# Editing an antibody Fv against a plasmid maintenance system killer protein

The target is a plasmid maintenance system killer protein from the Terrabacteria group, possibly a single domain of it.

Target sequence (residues unprefixed): MAFERQAYKRLDILEAAPNKEALMQLPSNRFEALSGDRKGQYSIRINNKWRICFNWPDDSPTPFNIEIVDYH

Starting Fv (heavy chain H:, light chain L:, each numbered sequentially): VH: QVHLVQSGAEVKEPGSSVTVSCKASGGSLRNYEFSWVRQAPGQGLEWMGGIIALIGYRTSAQRFQGRVTFTADESTTTVYMDLSSLRSDDTAVYYCARGRIAKENPKGFRLVNLFDSWGQGTLVTVSS VL: EIVMTQSPATLSLSSGERATLSCRASRSIYNALAWYQQKPGQAPRLLIYDGSKRATGFSARFAGSGSGTEFTLTISSLQSEDSAIYYCQQHHVGLRYTFGQGTKVEIK

Here is the predicted structure of the unmutated complex.
Amino acid sequence: MAFERQAYKRLDILEAAPNKEALMQLPSNRFEALSGDRKGQYSIRINNKWRICFNWPDDSPTPFNIEIVDYH
Amino acid sequence: QVHLVQSGAEVKEPGSSVTVSCKASGGSLRNYEFSWVRQAPGQGLEWMGGIIALIGYRTSAQRFQGRVTFTADESTTTVYMDLSSLRSDDTAVYYCARGRIAKENPKGFRLVNLFDSWGQGTLVTVSS
Amino acid sequence: EIVMTQSPATLSLSSGERATLSCRASRSIYNALAWYQQKPGQAPRLLIYDGSKRATGFSARFAGSGSGTEFTLTISSLQSEDSAIYYCQQHHVGLRYTFGQGTKVEIK
């Protein structure tokens, strides 16, 4: 119940964002640039356990490779 | 293995609406993304939109905005497409297609709209 | 929106020849490209995903390649059962997907 609603809301925010900078400007996203094996990827927060991970290089008009990931 | 079985062919008047159903055998809808793709006679494939059943998230292609609605009924394992304000160029075969919410790593899952299972298609003819 | 453009419209080749089908995206879709095979009277069938990964049930004669805006499907030794229309589809994130217009492959 709570996860489903929280995931819906965050996915809607991702879908509506015109660029990754818009995601940075919303503090509840807890936007992160990832490193290591995920270098070039970013994440935004669903809740304390789950994040949405994606690629969004500067030349892409939309994010891709969207994953819902159990965060450490 | 899942089978997607769609409702039968329909003949509709311009200005009316149609509902096409797609029953998924083989389990819950919640692990899957369902999309609708149409193909007018002699034409290519056109993605219309779909629903992520787990979270109720709906998308539609811009050209169908305001005319199409997607729903899912878990109790009957059936998804629906409702298309309103029909016109002659809506004459097409309408396919439902299933995409899996596949795990790409051990700690999560990827929202991947790859159409790995397709219904048999439903011919909707909009008379002049 | 992302427009997918396929070429050629029709490819007529003899059995055993190598078929090369092209798909161009109007913007980079990185590797988020699928190919489908559709035979007359049938629903499409997933053939290639993520640019180069082959779906179950298709032989190694089918190979996908490319990234960014340019993608290729190669059929290395064309057989009669390969006669079909092939569609590319971007599955780039945004949950909004588009198909190319198709390439018809014919055996002479």

All structures and binding outcomes here are computed predictions, with no affinity measurements behind them.

## Mutant 1: H:R30A/H:K107V/H:R110Y

Think of H:R30A/H:K107V/H:R110Y as a predicted downgrade to binding. In the starting design, the first reference, H:R30 in CDR-H1 forms a salt bridge with target E4. In CDR-H3, H:K107 makes a backbone hydrogen bond with D70, while H:R110 hydrogen-bonds to N65 and lies against E67. Removing positive charge near acidic residues plausibly hurts, but the mutant cannot be placed reliably.

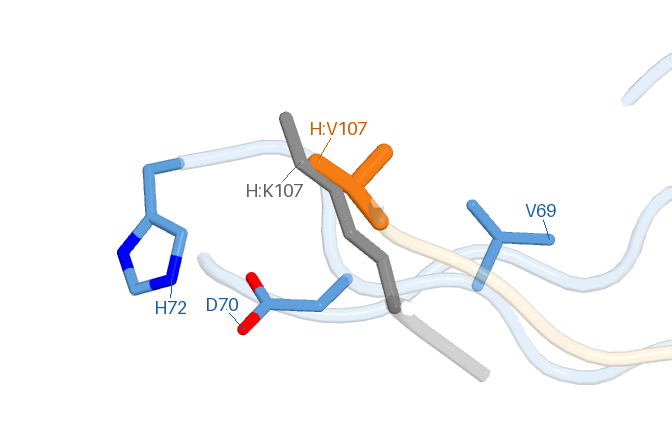
H:K107V near target V69, D70 and H72, with the old side chain gray, the new one orange and target residues blue. Only one of the repeated predictions is pictured each time, with dashes for its possible hydrogen bonds; a bond that most other predictions lack is treated as absent in the text.

## Mutant 2: H:R30L/L:Y30F

In the H:R30L/L:Y30F mutant, predicted recognition of the target is poorer. Leucine cannot pair with E4 as arginine does. L:Y30, in CDR-L1, rests on P57 and F64 and hydrogen-bonds to D59; phenylalanine keeps the ring but lacks the hydroxyl. Either loss could matter, and the mutant's pose is uncertain.

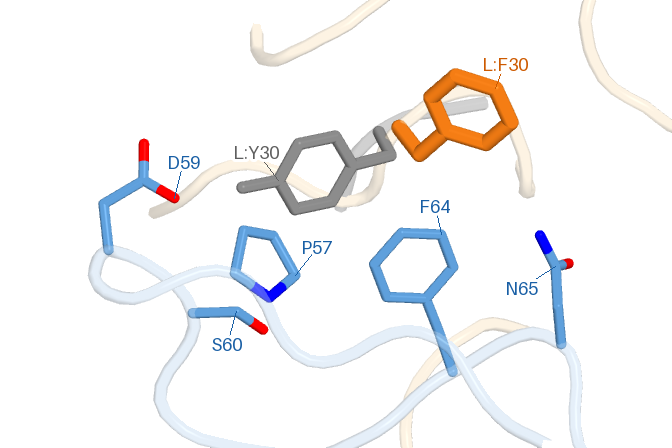
L:Y30F laid onto the reference pose, near target P57, D59 and F64.

## Mutant 3: H:L54F/H:L111A

The H:L54F/H:L111A mutant is expected to bind more weakly than the reference. H:L54 in CDR-H2 only grazes E4, whereas H:L111 sits against target L11 and I66 and bonds to the I66 backbone. Alanine probably leaves this hydrophobic patch underfilled, though no dependable pose emerges and the added phenylalanine may contribute.

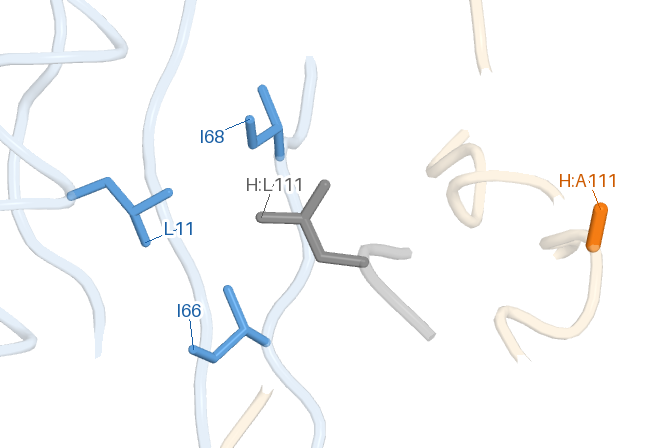
H:L111A laid onto the reference pose, near target L11, I66 and I68.

## Mutant 4: H:F109L/L:H92I/L:V93N

Think of H:F109L/L:H92I/L:V93N as a predicted upgrade to binding. H:L109 gives up the phenylalanine's packing against I68 but keeps the backbone hydrogen bond. In CDR-L3, L:I92 retains the histidine's contact with F64 and adds a backbone bond to N65. L:N93 only brushes P63 and I66, where valine sat snugly, while L:L95 now reaches I66. The loop may seat better overall, but no edit can be credited alone. This mutant becomes the reference.

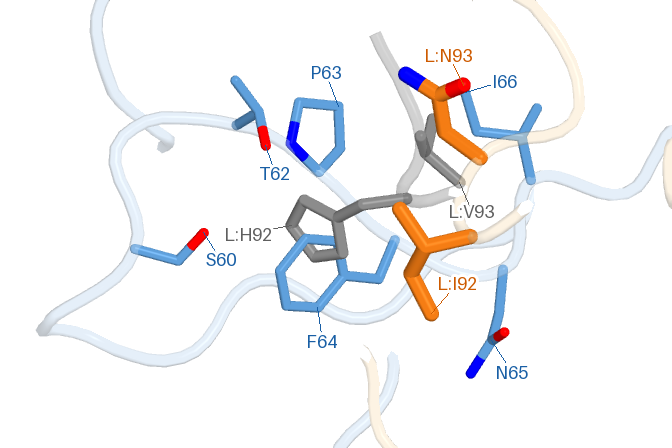
L:V93N and L:H92I beside target P63, F64, N65 and I66.

## Mutant 5: H:Y57K

With H:Y57K, modelled recognition of the target is poorer. H:Y57, in CDR-H2, lies along the target helix against Y8, L11 and D12, and hydrogen-bonds to D12 and E15. Lysine might seem suited to those acids, but it lacks the broad ring that covers the helix, a likely cost. The mutant's placement is unresolved.

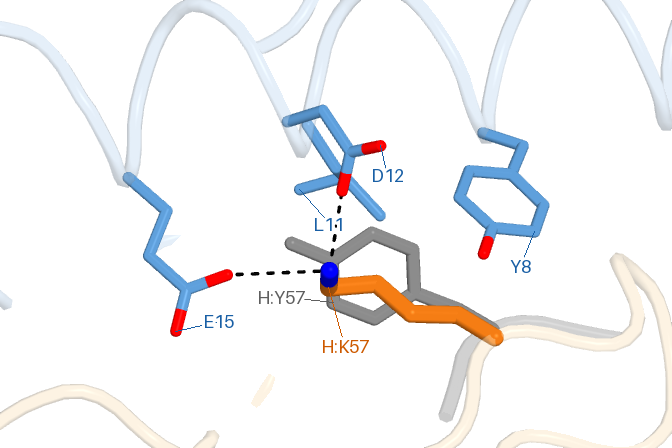
H:Y57K near target Y8, L11, D12 and E15.

## Mutant 6: H:Y57V/H:L109F/L:I92L

The H:Y57V/H:L109F/L:I92L mutant is predicted to bind less well than the reference. Valine has neither the tyrosine's reach nor its hydroxyl. H:L109F restores the original ring by I68, and L:I92L reshapes the side chain touching F64. Lost helix coverage is a reasonable suspect, but there is no trustworthy pose to check.

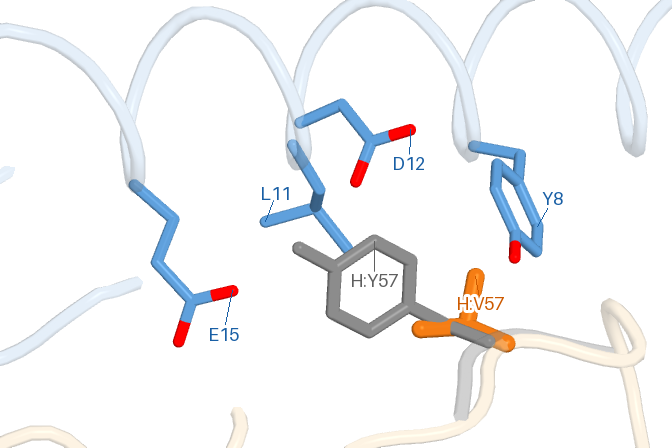
H:Y57V laid onto the reference pose, near target Y8, L11, D12 and E15.

## Mutant 7: H:T59P

Think of H:T59P as an upgrade to predicted binding. The threonine only skims E15, and proline makes no consistent target contact. Elsewhere, the hydrogen bonds from H:R110 to N65 and L:Y30 to D59 return, while L:I92 loses its backbone bond to N65. Local contacts do not explain the gain; proline may stiffen CDR-H2 in a useful shape. The edit is carried forward.

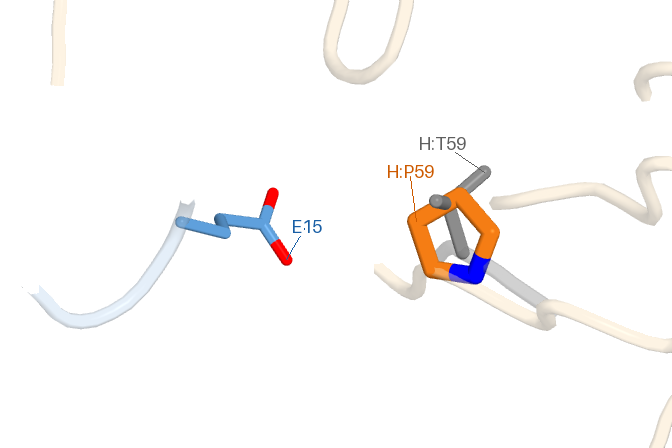
H:T59P near target E15.

## Mutant 8: H:R58P/L:Y30R

In the H:R58P/L:Y30R mutant, computed recognition of the target is better. H:P58 settles against Y8, which arginine hardly reached, and may further restrain CDR-H2. L:R30 still meets F64 but gives up the tyrosine's P57 contact and D59 hydrogen bond, and L:I92 slips off F64. The new packing on the helix may outweigh these losses, although the edits are not separated. Both join the reference.

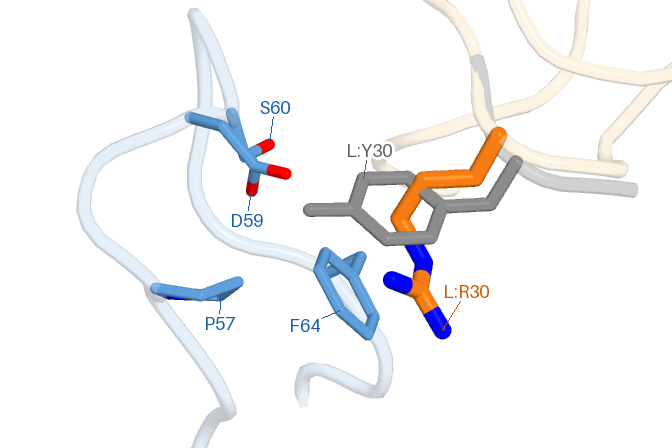
L:Y30R near target P57, D59, S60 and F64.

## Mutant 9: H:G108I

The H:G108I mutant is expected to bind more strongly than the reference. The CDR-H3 glycine makes only glancing contact with E67, I68 and V69 on the target strand. Isoleucine leans on E67, H:K107 adds packing against D70, and L:I92 regains F64. A β-branched side chain favors an extended backbone, so it may steady the strand pairing while adding contact surface. This is the new reference.

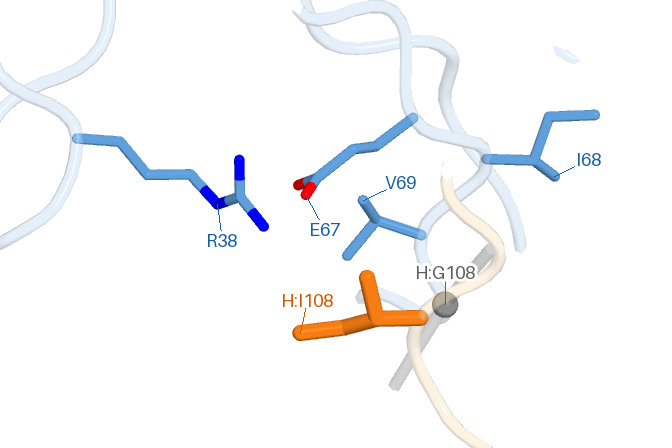
H:G108I beside target R38, E67, I68 and V69.

## Mutant 10: H:Y57K/L:L95F

Think of H:Y57K/L:L95F as a large predicted downgrade. The tyrosine's contacts with Y8, L11, D12 and E15 give way to a backbone-mediated hydrogen bond with E4. L:F95 keeps E15 but trades I66 for L11. H:R30 loses its E4 salt bridge, and H:I55 moves from A7 and L11 toward Y8. CDR-H2 appears to shift along the helix, and its new contacts seemingly fail to compensate.

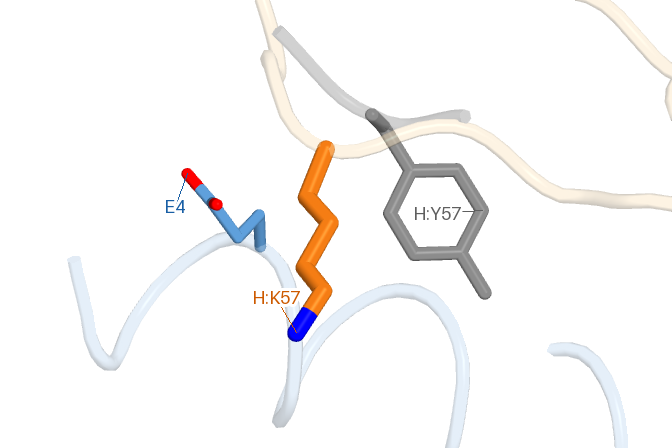
H:Y57K near target E4, with the reference binder laid onto the mutant's pose.

## Mutant 11: H:Y57K/H:N105S/L:L95F

In the H:Y57K/H:N105S/L:L95F mutant, predicted recognition is far poorer. H:N105 in CDR-H3 has no lasting target contact, and shortening it to serine does not rescue the other two edits. The pose is unreliable, but the missing tyrosine ring again seems a likely liability.

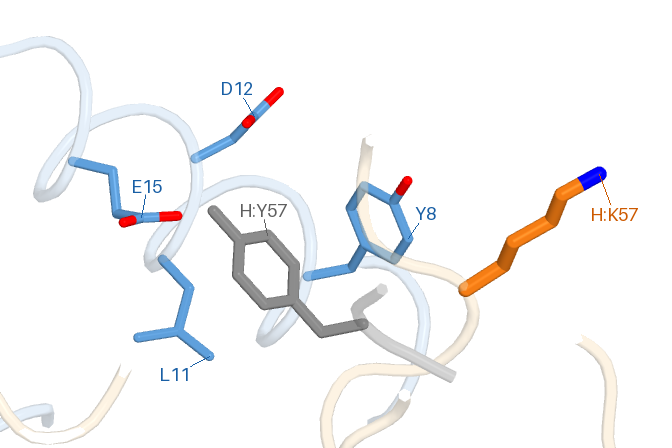
H:Y57K laid onto the reference pose, near target Y8, L11, D12 and E15.

## Mutant 12: H:I55V/L:L95F

The H:I55V/L:L95F mutant is expected to bind much more weakly than the reference. H:I55 in CDR-H2 nestles against E4, A7 and L11, and L:L95 spans E15 and I66. Shrinking one and enlarging the other could spoil the fit around the helix, though no convincing pose is available to show it.

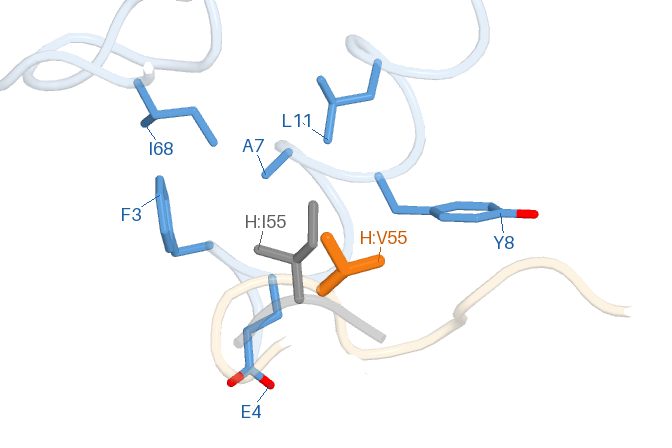
H:I55V near target E4, A7, Y8 and L11.

## Mutant 13: L:R30H/L:L95K

Think of L:R30H/L:L95K as a major downgrade to modelled binding. Histidine preserves the F64 contact, while L:K95 keeps E15 but loses I66. H:L111 gains L11, yet L:I92 and L:N93 pull away from T62, and L:R96 stops packing against E15. A charged side chain probably suits I66 poorly and may unsettle CDR-L3, though the histidine could share responsibility.

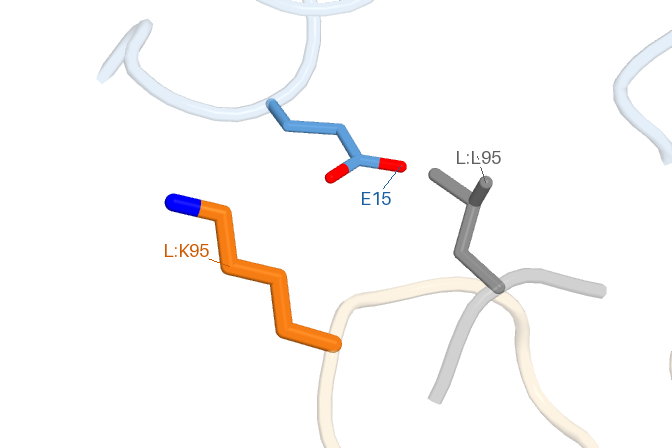
L:L95K near target E15, with the reference binder laid onto the mutant's pose.

## Mutant 14: H:I55V/H:F115L/L:L95F

With H:I55V/H:F115L/L:L95F, computed recognition is poorer. H:V55 keeps E4 and A7 but falls short of L11. Neither side chain at H:115 engages the target steadily. L:F95 touches L11, L14, E15 and I66, but its neighbors lose out: L:I92 leaves T62, L:N93 loses its T62 hydrogen bond, and L:R96 loses packing with E15. The setback is smaller than in mutant 12, which lacks H:F115L, for reasons the contacts do not reveal.

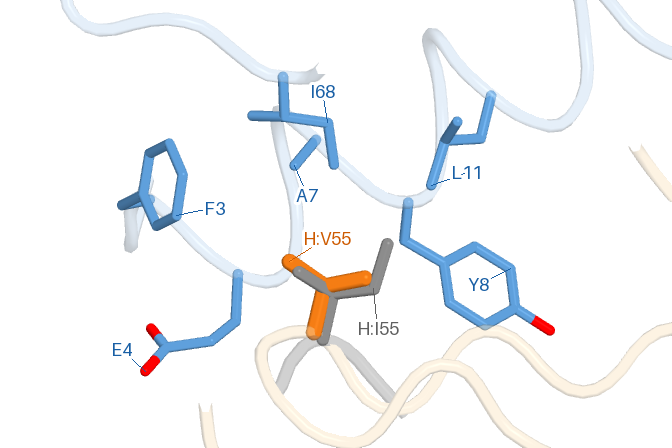
H:I55V beside target E4, A7, Y8 and L11.

## Mutant 15: H:G56P/H:P106G/L:R96K

The H:G56P/H:P106G/L:R96K mutant is predicted to bind far more weakly than the reference. The edited positions keep their contacts: H:56 grazes Y8, H:106 grazes W50, and L:K96 preserves the E15 salt bridge. Although H:I108 gains V69, H:Y57 loses both its packing and its hydrogen bond with E15, and L:N93 loses packing against T62. Swapping glycine and proline alters backbone freedom, so changed loop shapes may be responsible.

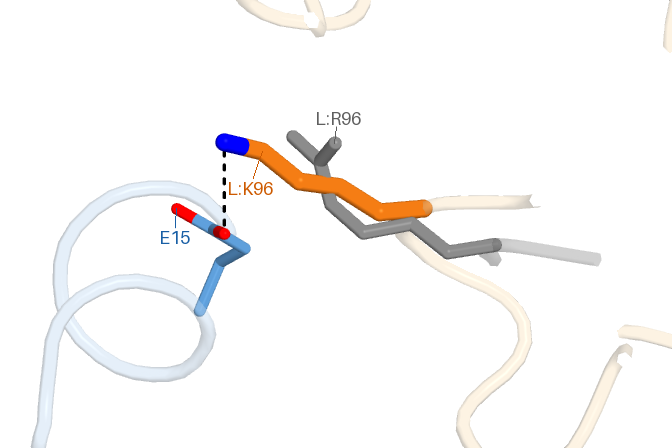
L:R96K beside target E15.

## Mutant 16: H:R110K/L:L95F

Think of H:R110K/L:L95F as a steep predicted downgrade. Lysine keeps the charge and the E67 contact but loses the arginine's hydrogen bond to N65. H:I108 gains V69, and L:R30 forms a salt bridge with D59. L:F95 again spreads across L11, L14, E15 and I66, while L:I92 loses packing with T62 and L:R96 with E15. The ring may displace its neighbors, but its effect cannot be separated from the lysine's.

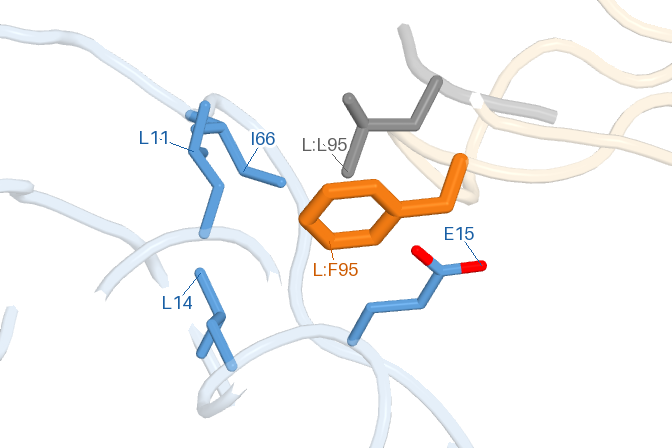
L:L95F against target L11, L14, E15 and I66.

## Mutant 17: H:Y57F/H:P58L/H:R110V

In the H:Y57F/H:P58L/H:R110V mutant, modelled recognition is much poorer. H:F57 still covers Y8 and L11 but loses D12 and E15, suggesting that the hydroxyl helps hold the ring near those acids. H:L58 scarcely meets Y8, and H:V110 touches E67 without bonding to N65. H:L109 gains packing with I68 as H:I55 loses E4. Any of the three edits could contribute.

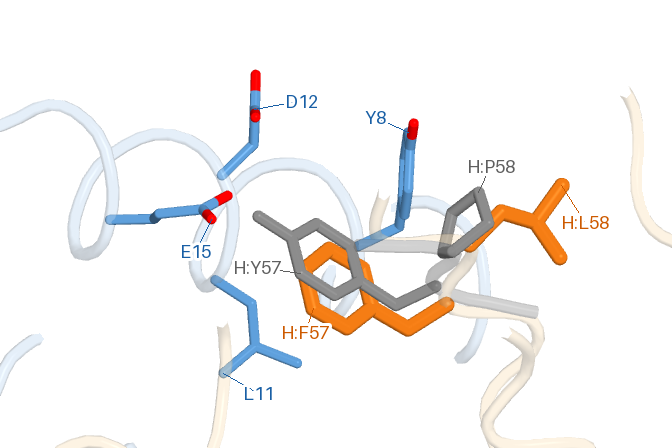
H:Y57F and H:P58L near target Y8, L11, D12 and E15.

## Mutant 18: H:Y57K

The H:Y57K mutant is expected to bind much more weakly than the current reference. Lysine retains only a faint contact with Y8, losing L11, D12 and E15. H:I55 also lets go of E4, and H:P58 of Y8. Since this edit stands alone, the tyrosine appears to support its neighbors' grip as well as its own.

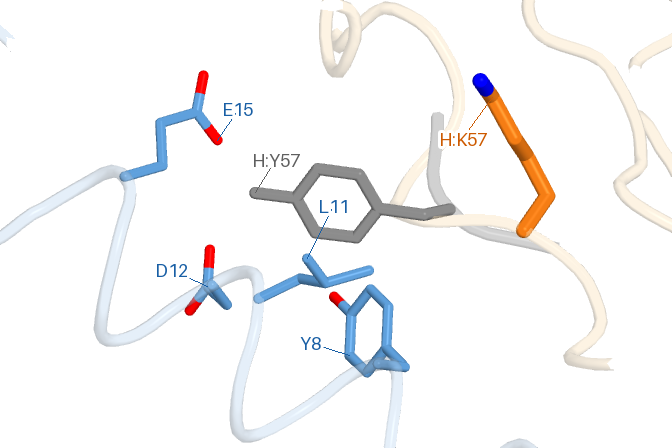
H:Y57K beside target Y8, L11, D12 and E15.

## The resulting design

The best design is mutant 9, which carries H:R58P/H:T59P/H:G108I/H:F109L/L:Y30R/L:H92I/L:V93N. Its predicted binding is far better than the starting design's, with moderate confidence in the interface.

Final sequence: VH: QVHLVQSGAEVKEPGSSVTVSCKASGGSLRNYEFSWVRQAPGQGLEWMGGIIALIGYPPSAQRFQGRVTFTADESTTTVYMDLSSLRSDDTAVYYCARGRIAKENPKILRLVNLFDSWGQGTLVTVSS VL: EIVMTQSPATLSLSSGERATLSCRASRSIRNALAWYQQKPGQAPRLLIYDGSKRATGFSARFAGSGSGTEFTLTISSLQSEDSAIYYCQQHINGLRYTFGQGTKVEIK

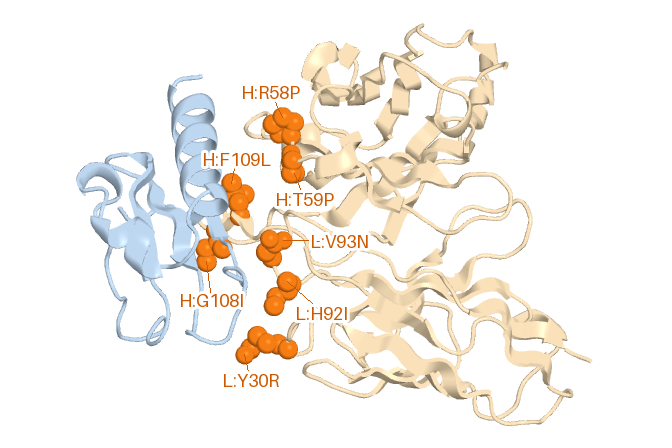
The final complex, with the target pale blue, the binder pale orange and side chains that differ from the start as orange spheres.

## What the target wants from a binder

Along the target helix, the predictions favor tyrosine at H:57, covering Y8 and L11 and hydrogen-bonding to E15. H:I55 supplies hydrophobic contact with A7 and L11, and prolines suit H:58 and H:59. H:R30 and L:R96 provide positive partners for E4 and E15.

From I66 to D70, the models favor backbone pairing through H:K107, H:L109 and H:L111, with isoleucine rather than glycine at H:108. H:K103 pairs with E67, and H:R110 bonds to N65. At the preceding target loop, L:R27 meets P61, L:R30 and L:I92 cover F64, and polar L:N93 bonds to T62. L:L95 bridges E15 and I66 with a medium-sized aliphatic side chain.

The predictions argue most directly against lysine at H:57. They also disfavor replacing H:R30 or H:R110, shrinking H:I55 or H:L111, placing phenylalanine or lysine at L:95, and changing H:G56 and H:P106, although these edits occur only in combinations.